A leucine on a helix of the target, a DUF4376 domain-containing protein from Burkholderiaceae, lay at the center of the site addressed by a 65-residue minibinder. No binder described here was made or assayed, and all structures and binding outcomes were computed.

Target sequence: MGQKYAAYDEQGVITAYYDSVDSLPPPETRIVELTEKEWMDCISQQGWTVVNGGLVAPAQPTAEQMLNQARQAQAAMISAACERAITGGFQSAALGKPHTYPSNSTDQVNLAANVLSSLYPDCPENWTTLQLCADADGNWAYRHHSATQIQQVGTDSKAASMACLTKNADLQALISAAETIAAVQAIQWS

Starting binder sequence: FEFKNKDPEFQALAKKYGKGFEFMLFLFNLDPDEMSEEELEDLFLEAVDAMRTGDFSFLKRFRMY

This is the structural model for those sequences.
């Protein structure tokens, strides 16, 4: 049964394991001698370090650190939900009845192009553009929109995304202000 | 808002295409006060070119949110 070693860098991070029988450390390697138990502990759990030549167990997170970790996780969940809501489509009654419009990144560019085309100064009075949308029965089709109608869809798109962004900002502020993990995790998109 | 460039040819473009450009800024949450005059003018001329040619590929670099 050989002597176990851990090699470590200038920050105390363990970089390799050696033993006196099977794998001798290179000369001038920063090493610490490990008992068999210490070696088992190091390979079983990340975060062991070497400080002043001595093996140091991973720090346990403080209550404050756990709370901040919970805040960060919750904030990321809410941001992701916001993005899904923005890119999940929006409603507009520009065609006289509510229709659903797509809103992923490509859809946003296509809508903006249609809106800008409708504002071209030499645009004919009978100008229309085809815009993909779904009726109340869920039937997707390219449907003709007048200049006024496609501009209304553009305005409705903006209103929908701003509503989502405002909700996200409000929920992020609540997450930041919450002082318990339970309170943080109670803050939901829905 | 109003462009600082007082060149008559530029001002004629701004009068003609300015509403479309302002709507674009609105859709993409672009604040002209946060852009340099050069950046704003370059973007405007891109928008004018897109409206004239029908090639709106430049919009792919922007997001509405």
């Amino acid at each position: 049964m050989g002597q176990k070693y851990a090699a470590y860098d200038e920050q105390g991070v363990i970089t390799a394991y050696y033993d006196s029988v099977d794998s001798l450390p290179p000369p001038e390697t920063r090493i610490v001698e490990l008992t068999e138990k210490e070696w088992m502990d190091c390979i079983s759990q990340q975060g062991w370090t070497v400080v002043n030549g001595g093996l140091v167990a991973p720090a346990q997170p403080t209550a404050e650190q756990m709370l901040n970790q919970a805040r960060q996780a919750q904030a990321a969940m809410i941001s992701a939900a916001c993005e899904r809501a923005i890119t999940g489509g929006f409603q507009s009654a520009a065609l006289g009845k509510p229709h659903t419009y797509p809103s992923n990144s490509t859809d946003q560019v296509n809508l903006a192009a249609n809106v800008l085309s409708s504002l071209y100064p030499d645009c004919p009075e009978n100008w229309t553009t085809l815009q993909l949308c779904a009726d109340a029965d869920g039937n997707w089709a390219y449907r003709h929109h007048s200049a006024t109608q496609i501009q209304q869809v553009g305005t409705d798109s903006k209103a929908a995304s701003m509503a989502c962004l405002t909700k996200n900002a409000d929920l992020q502020a609540l997450i930041s202000a919450a002082e318990t993990i339970a309170a943080v995790q109670a803050i939901q998109w829905s | 808002f109003e462009f600082k460039n007082k060149d008559p040819e530029f001002q004629a473009l701004a009068k003609k295409y300015g509403k479309g450009f302002e709507f674009m800024l609105f859709l993409f949450n672009l604040d002209p006060d946060e852009m340099s005059e050069e950046e704003l003018e370059d973007l405007f001329l891109e928008a004018v070119d897109a409206m004239r040619t029908g090639d709106f590929s430049f919009l792919k670099r922007f997001r509405m949110y």

That leucine, Leu116, shared its helix with the target's Val109, Ala112, Ala113, Val115 and Leu119. A loop carrying Tyr120, Pro121 and Asp122 followed, and Lys158 stood on another helix. Each trial made a change to the binder and was compared with the reference, the best design up to that point.

## Trial 1: F23M

F23M replaced Phe23, which lay in the binder's first helix against the target's Val115, Leu119 and Gln151. With F23M, the binder was predicted to bind more tightly, and this variant became the reference. Met23 kept Val115 and Leu119 and exchanged Gln151 for Leu116. Its flexible, nonpolar chain probably fitted these aliphatic residues better than a rigid ring.

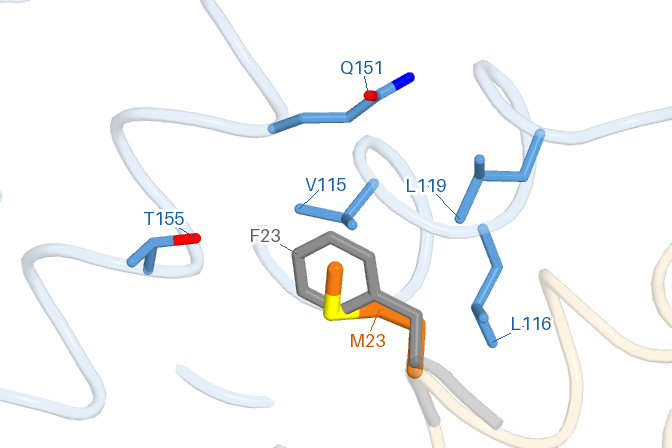
F23M is shown with the old side chain in gray, the new one in orange, and target residues Val115, Leu116, Leu119, Gln151 and Thr155 in blue. The close-ups each come from a single predicted structure, whose polar contacts are dashed; the discussion ignores those that don't recur across predictions.

## Trial 2: F56W

F56W enlarged Phe56, a residue of the binder's third helix that rested on the target's Ala113 and Leu116. The binder with F56W was expected to bind less avidly than the reference, and Phe56 was retained. Trp56 kept both contacts and added a hydrogen bond to the target's Ser117. The contacts alone did not explain the loss, although the larger ring may have been harder to accommodate.

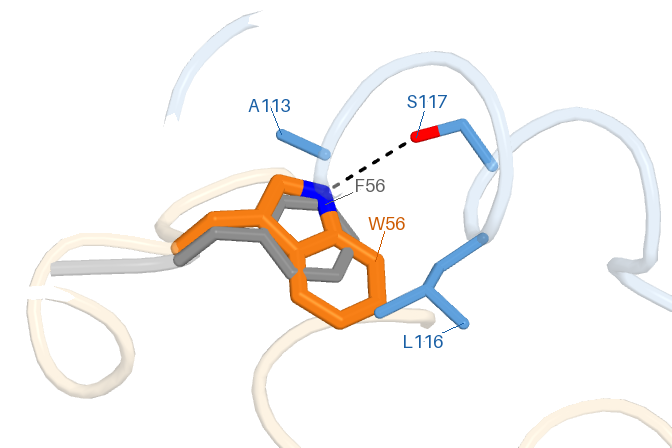
F56W is shown with target residues Ala113, Leu116 and Ser117.

## Trial 3: F56L

F56L put an aliphatic side chain in place of the same ring over the target's Ala113 and Leu116. This variant was computed to be a worse binder than the reference and was dropped. Leu56 reached Ala113 but not Leu116, while the binder's Met51 gained contact with the target's Tyr120. With both a larger and a smaller residue disfavored, phenylalanine appeared to be well sized for this spot.

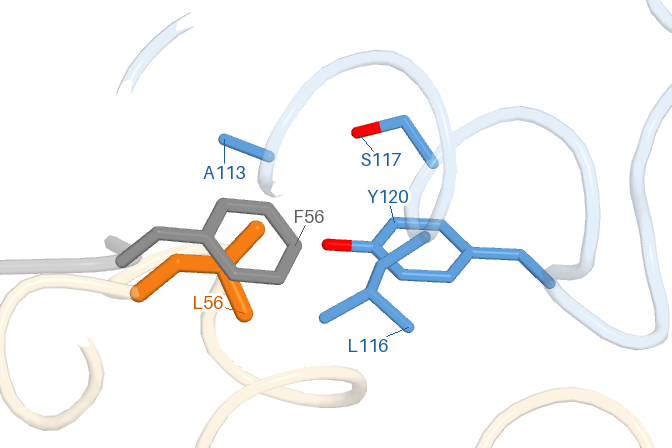
F56L is shown with target residues Ala113, Leu116, Ser117 and Tyr120.

## Trial 4: R52M

R52M removed the charge of Arg52, in the binder's second helix, which only grazed the target's Tyr120. The R52M variant probably bound about as strongly as the reference, according to the prediction, and was not adopted. Met52 made the same glancing contact, suggesting that the position was too peripheral for its charge to matter.

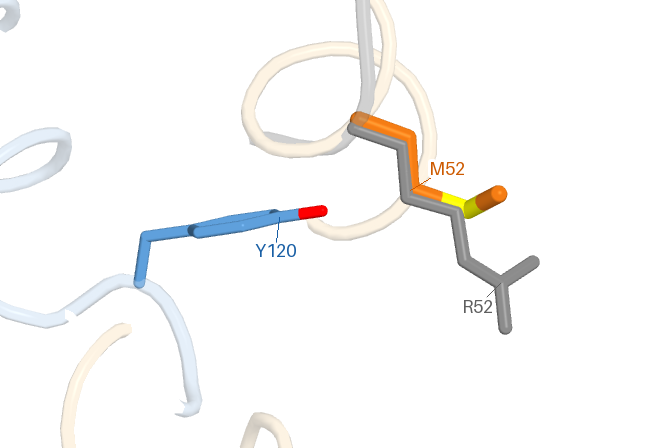
R52M is shown with target residue Tyr120.

## Trial 5: F26Y

F26Y added a hydroxyl to Phe26, in the binder's first helix, which leaned on the target's Lys158 and formed a backbone hydrogen bond with it. The F26Y form was modelled to grip the target about as tightly, so the reference stood. Tyr26 preserved both interactions. Either ring could presumably cover the nonpolar stem of the lysine, with the hydroxyl adding little.

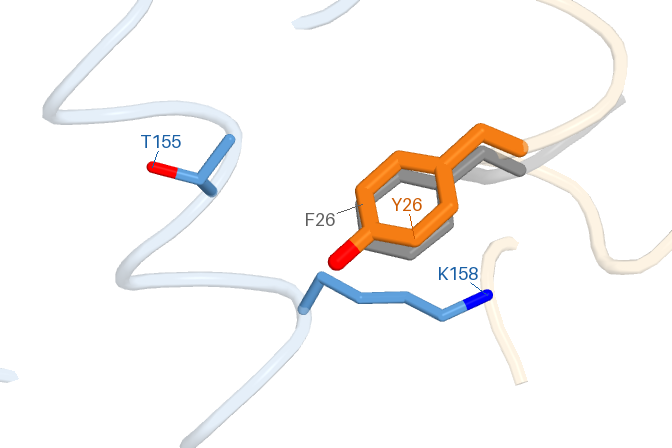
F26Y is shown with target residues Thr155 and Lys158.

## Trial 6: L59Q

L59Q introduced an amide at Leu59, in the binder's third helix, which sat against the target's Ala112 and Leu116. The variant was predicted to show far weaker binding than the reference and was discarded. Gln59 touched Ala112 and Ala113 but lost Leu116, and a salt bridge gained between the binder's Lys16 and the target's Asp122 did not compensate. Placing a polar group on a nonpolar surface, with no hydrogen bond to repay the water it shed, was the likely cost.

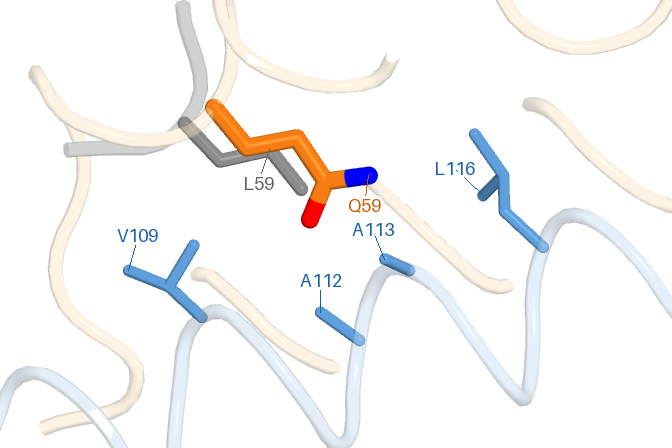
L59Q is shown with target residues Val109, Ala112, Ala113 and Leu116.

## Trial 7: K16I

K16I altered Lys16, in the binder's first helix, which in the reference contacted Pro121 of the target loop. With K16I, the binder appeared in the prediction to bind far less tightly, and the change was rejected. The variant could not be placed reliably on the target, so its contacts were unknown. A shorter, branched, uncharged side chain may have been a poor match for a loop bearing the acidic Asp122.

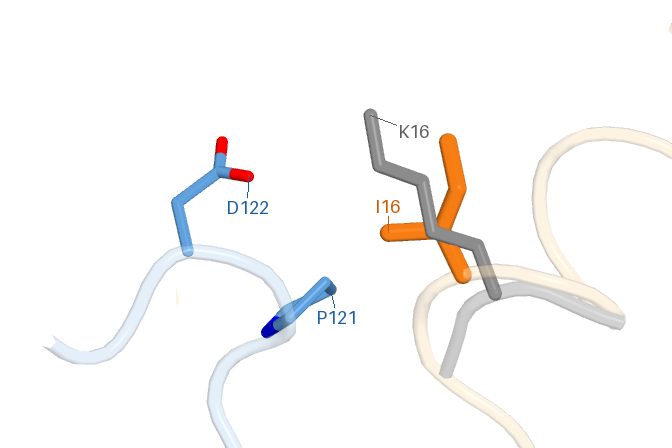
K16I is shown with target residues Pro121 and Asp122.

## Trial 8: K60H

K60H exchanged Lys60, in the binder's third helix, which touched the target's Val109. The binder with K60H was expected to bind about as avidly as the reference, and lysine was kept. His60 also met Val109, so this contact seemed to need neither a long chain nor a full positive charge.

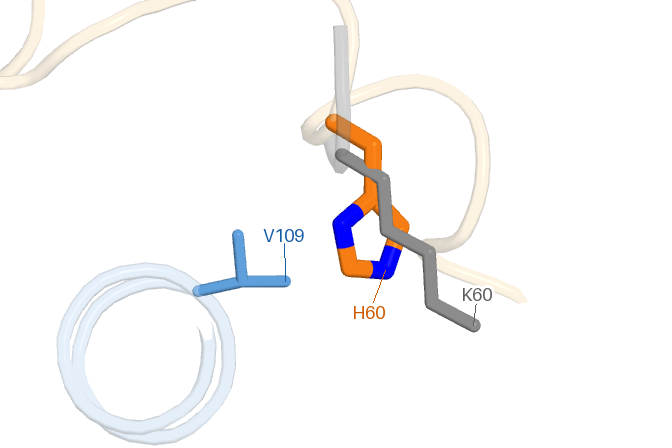
K60H is shown with target residue Val109.

## Trial 9: F26D

F26D substituted an acid for the binder's Phe26, whose ring and backbone both engaged the target's Lys158. The variant was computed to be a worse binder than the reference and was set aside. Asp26 kept the backbone hydrogen bond, still touched Lys158 and formed a salt bridge with it, while the binder's Met51 gained contact with the target's Leu116. An ion pair competing with water was probably worth less than the broad nonpolar cover of a ring.

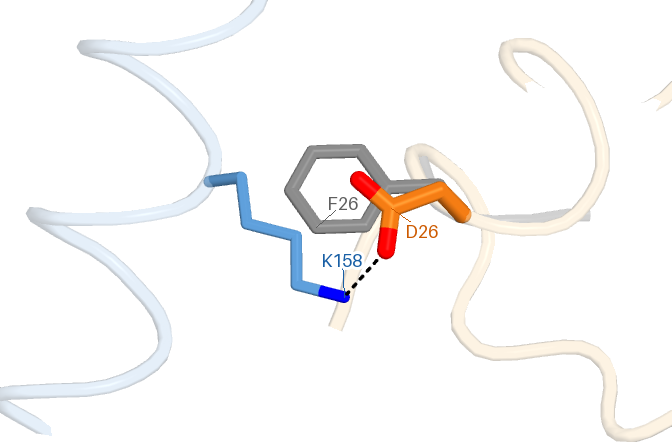
F26D is shown with target residue Lys158.

## Trial 10: G20N

G20N added a side chain at Gly20, where the binder's first helix just brushed the target's Leu116 and Leu119. The G20N variant was predicted to bind far less strongly and was not carried forward. Asn20 lay against Leu119 and hydrogen-bonded to the backbone of both leucines, and the binder's Met64 gained a backbone hydrogen bond to the target's Ser161. These gains did not account for the outcome; glycine may have allowed a close approach that asparagine obstructed.

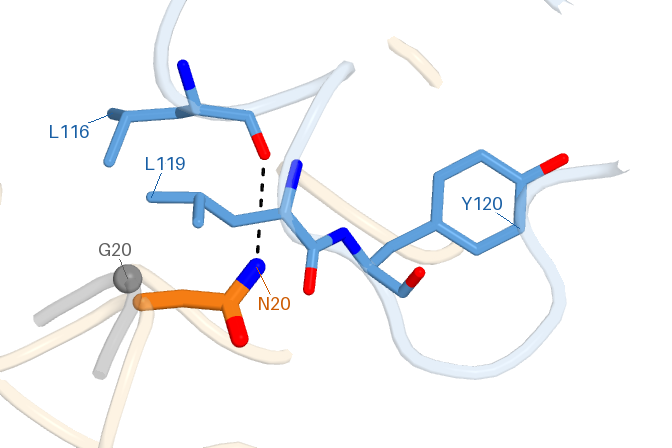
G20N is shown with target residues Leu116, Leu119 and Tyr120.

## Trial 11: F26N

F26N placed a small, neutral amide where the binder's Phe26 rested on the target's Lys158 and bonded to it through the backbone. The F26N form was modelled to grip the target less tightly, and Phe26 remained. Asn26 kept the backbone bond and added another hydrogen bond to Lys158, but no longer packed against it. The binder's Met23, Met51 and Leu59 gained contacts with the target's Gly154, Leu116 and Ala113, respectively. Together with the tyrosine and aspartate results, this suggested that aromatic surface mattered more here than polar pairing.

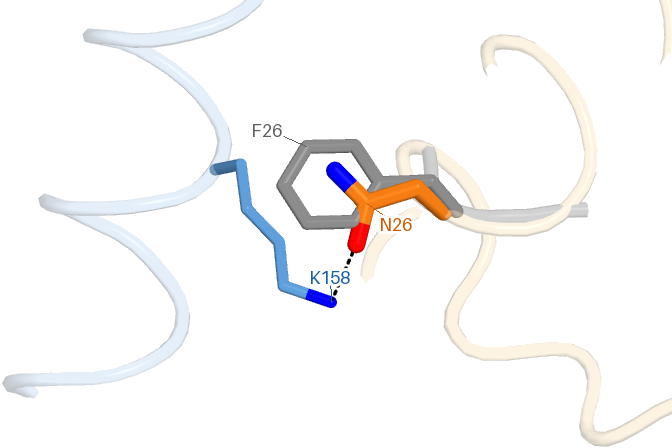
F26N is shown with target residue Lys158.

## Trial 12: L27A

L27A shortened Leu27, which projected from the binder's first helix toward the target's Ala112, Val115 and Gly154. The variant was expected to show far weaker binding than the reference and was abandoned. No dependable bound arrangement emerged for it. Leucine probably filled the hollow left by the small alanine and glycine of the target, which a methyl group could not do.

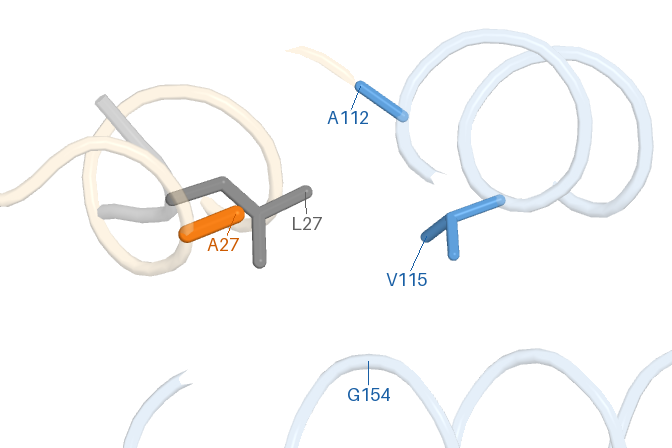
L27A is shown with target residues Ala112, Val115 and Gly154.

## Trial 13: K16R

K16R swapped one basic residue for another at the binder's Lys16, which touched the target's Pro121. With K16R, the binder was predicted to bind more tightly, and the variant, which also carried F23M, became the reference. Arg16 kept the Pro121 contact and formed a salt bridge with the target's Asp122. Lysine had made that bridge in only some models, so the longer reach and broader charged group of arginine may have secured it.

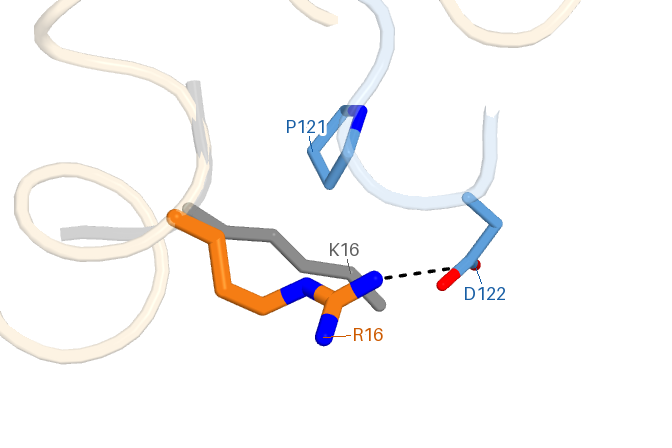
K16R is shown with target residues Pro121 and Asp122.

## Trial 14: Y65R

Y65R replaced the binder's C-terminal Tyr65, a loop residue that contacted the target's Ile86. The binder with Y65R was expected to bind about as avidly as the reference, which therefore stayed unchanged. Arg65 lost Ile86 and only skimmed the target's Lys158 and Leu165, while the binder's Leu59 gained contact with the target's Val109. The chain end was probably mobile enough to contribute little with either residue.

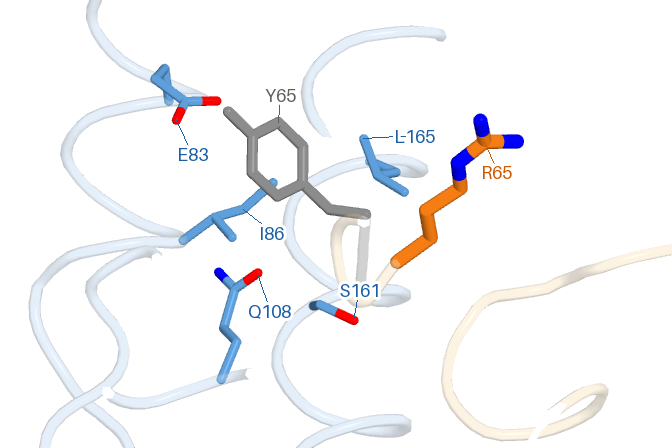
Y65R is shown with target residues Glu83, Ile86, Gln108, Ser161 and Leu165.

## Trial 15: M24L

M24L changed Met24, in the binder's first helix, which bore on the target's Leu116. The variant was computed to be a better binder than the reference, and the change was kept. Leu24 also contacted Leu116, while the binder's Met51 gained the target's Tyr120 and its Leu59 gained Ala113. The less flexible leucine may have steadied the surrounding nonpolar cluster, although similar gains had also appeared in variants that fared worse.

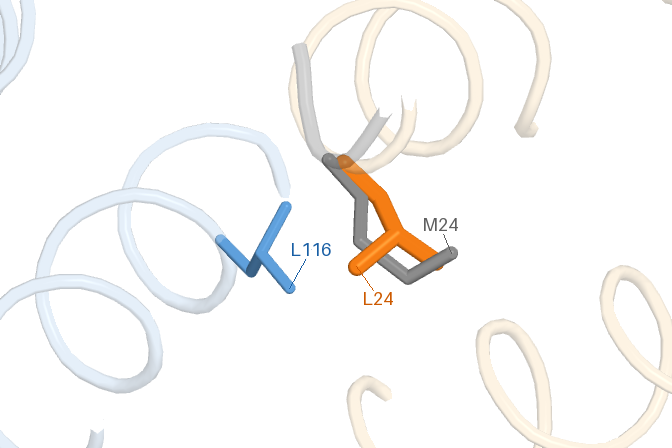
M24L is shown with target residue Leu116.

## Final design

The best design combined K16R/F23M/M24L. It was predicted to bind far better than the starting binder, and its interface was modelled with confidence.

Final binder sequence: FEFKNKDPEFQALAKRYGKGFEMLLFLFNLDPDEMSEEELEDLFLEAVDAMRTGDFSFLKRFRMY

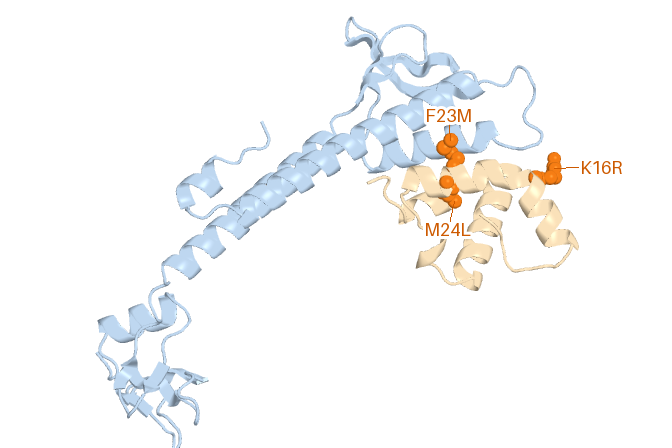
The final complex is shown with the target in pale blue, the binder in pale orange and the side chains that differ from the start as orange spheres.

## What the predictions favored

The predictions favored close-fitting nonpolar side chains around the target's Leu116, supplied by the binder's Met23, Leu24, Met51, Phe56 and Leu59, with Leu27 set against the target's Ala112, Val115 and Gly154. At the flanks, they favored arginine at binder position 16 for the target's Pro121 and Asp122, and phenylalanine or tyrosine at position 26 for its Lys158. Binder positions 52, 60 and 65 each tolerated the one substitution tried.

The models argued against shrinking Leu27, resizing Phe56, making Leu59 polar, replacing Gly20 with asparagine, putting isoleucine at position 16, or trading the ring at position 26 for a small polar group. Added hydrogen bonds and salt bridges did not improve predicted binding where they came at the apparent expense of nonpolar fit.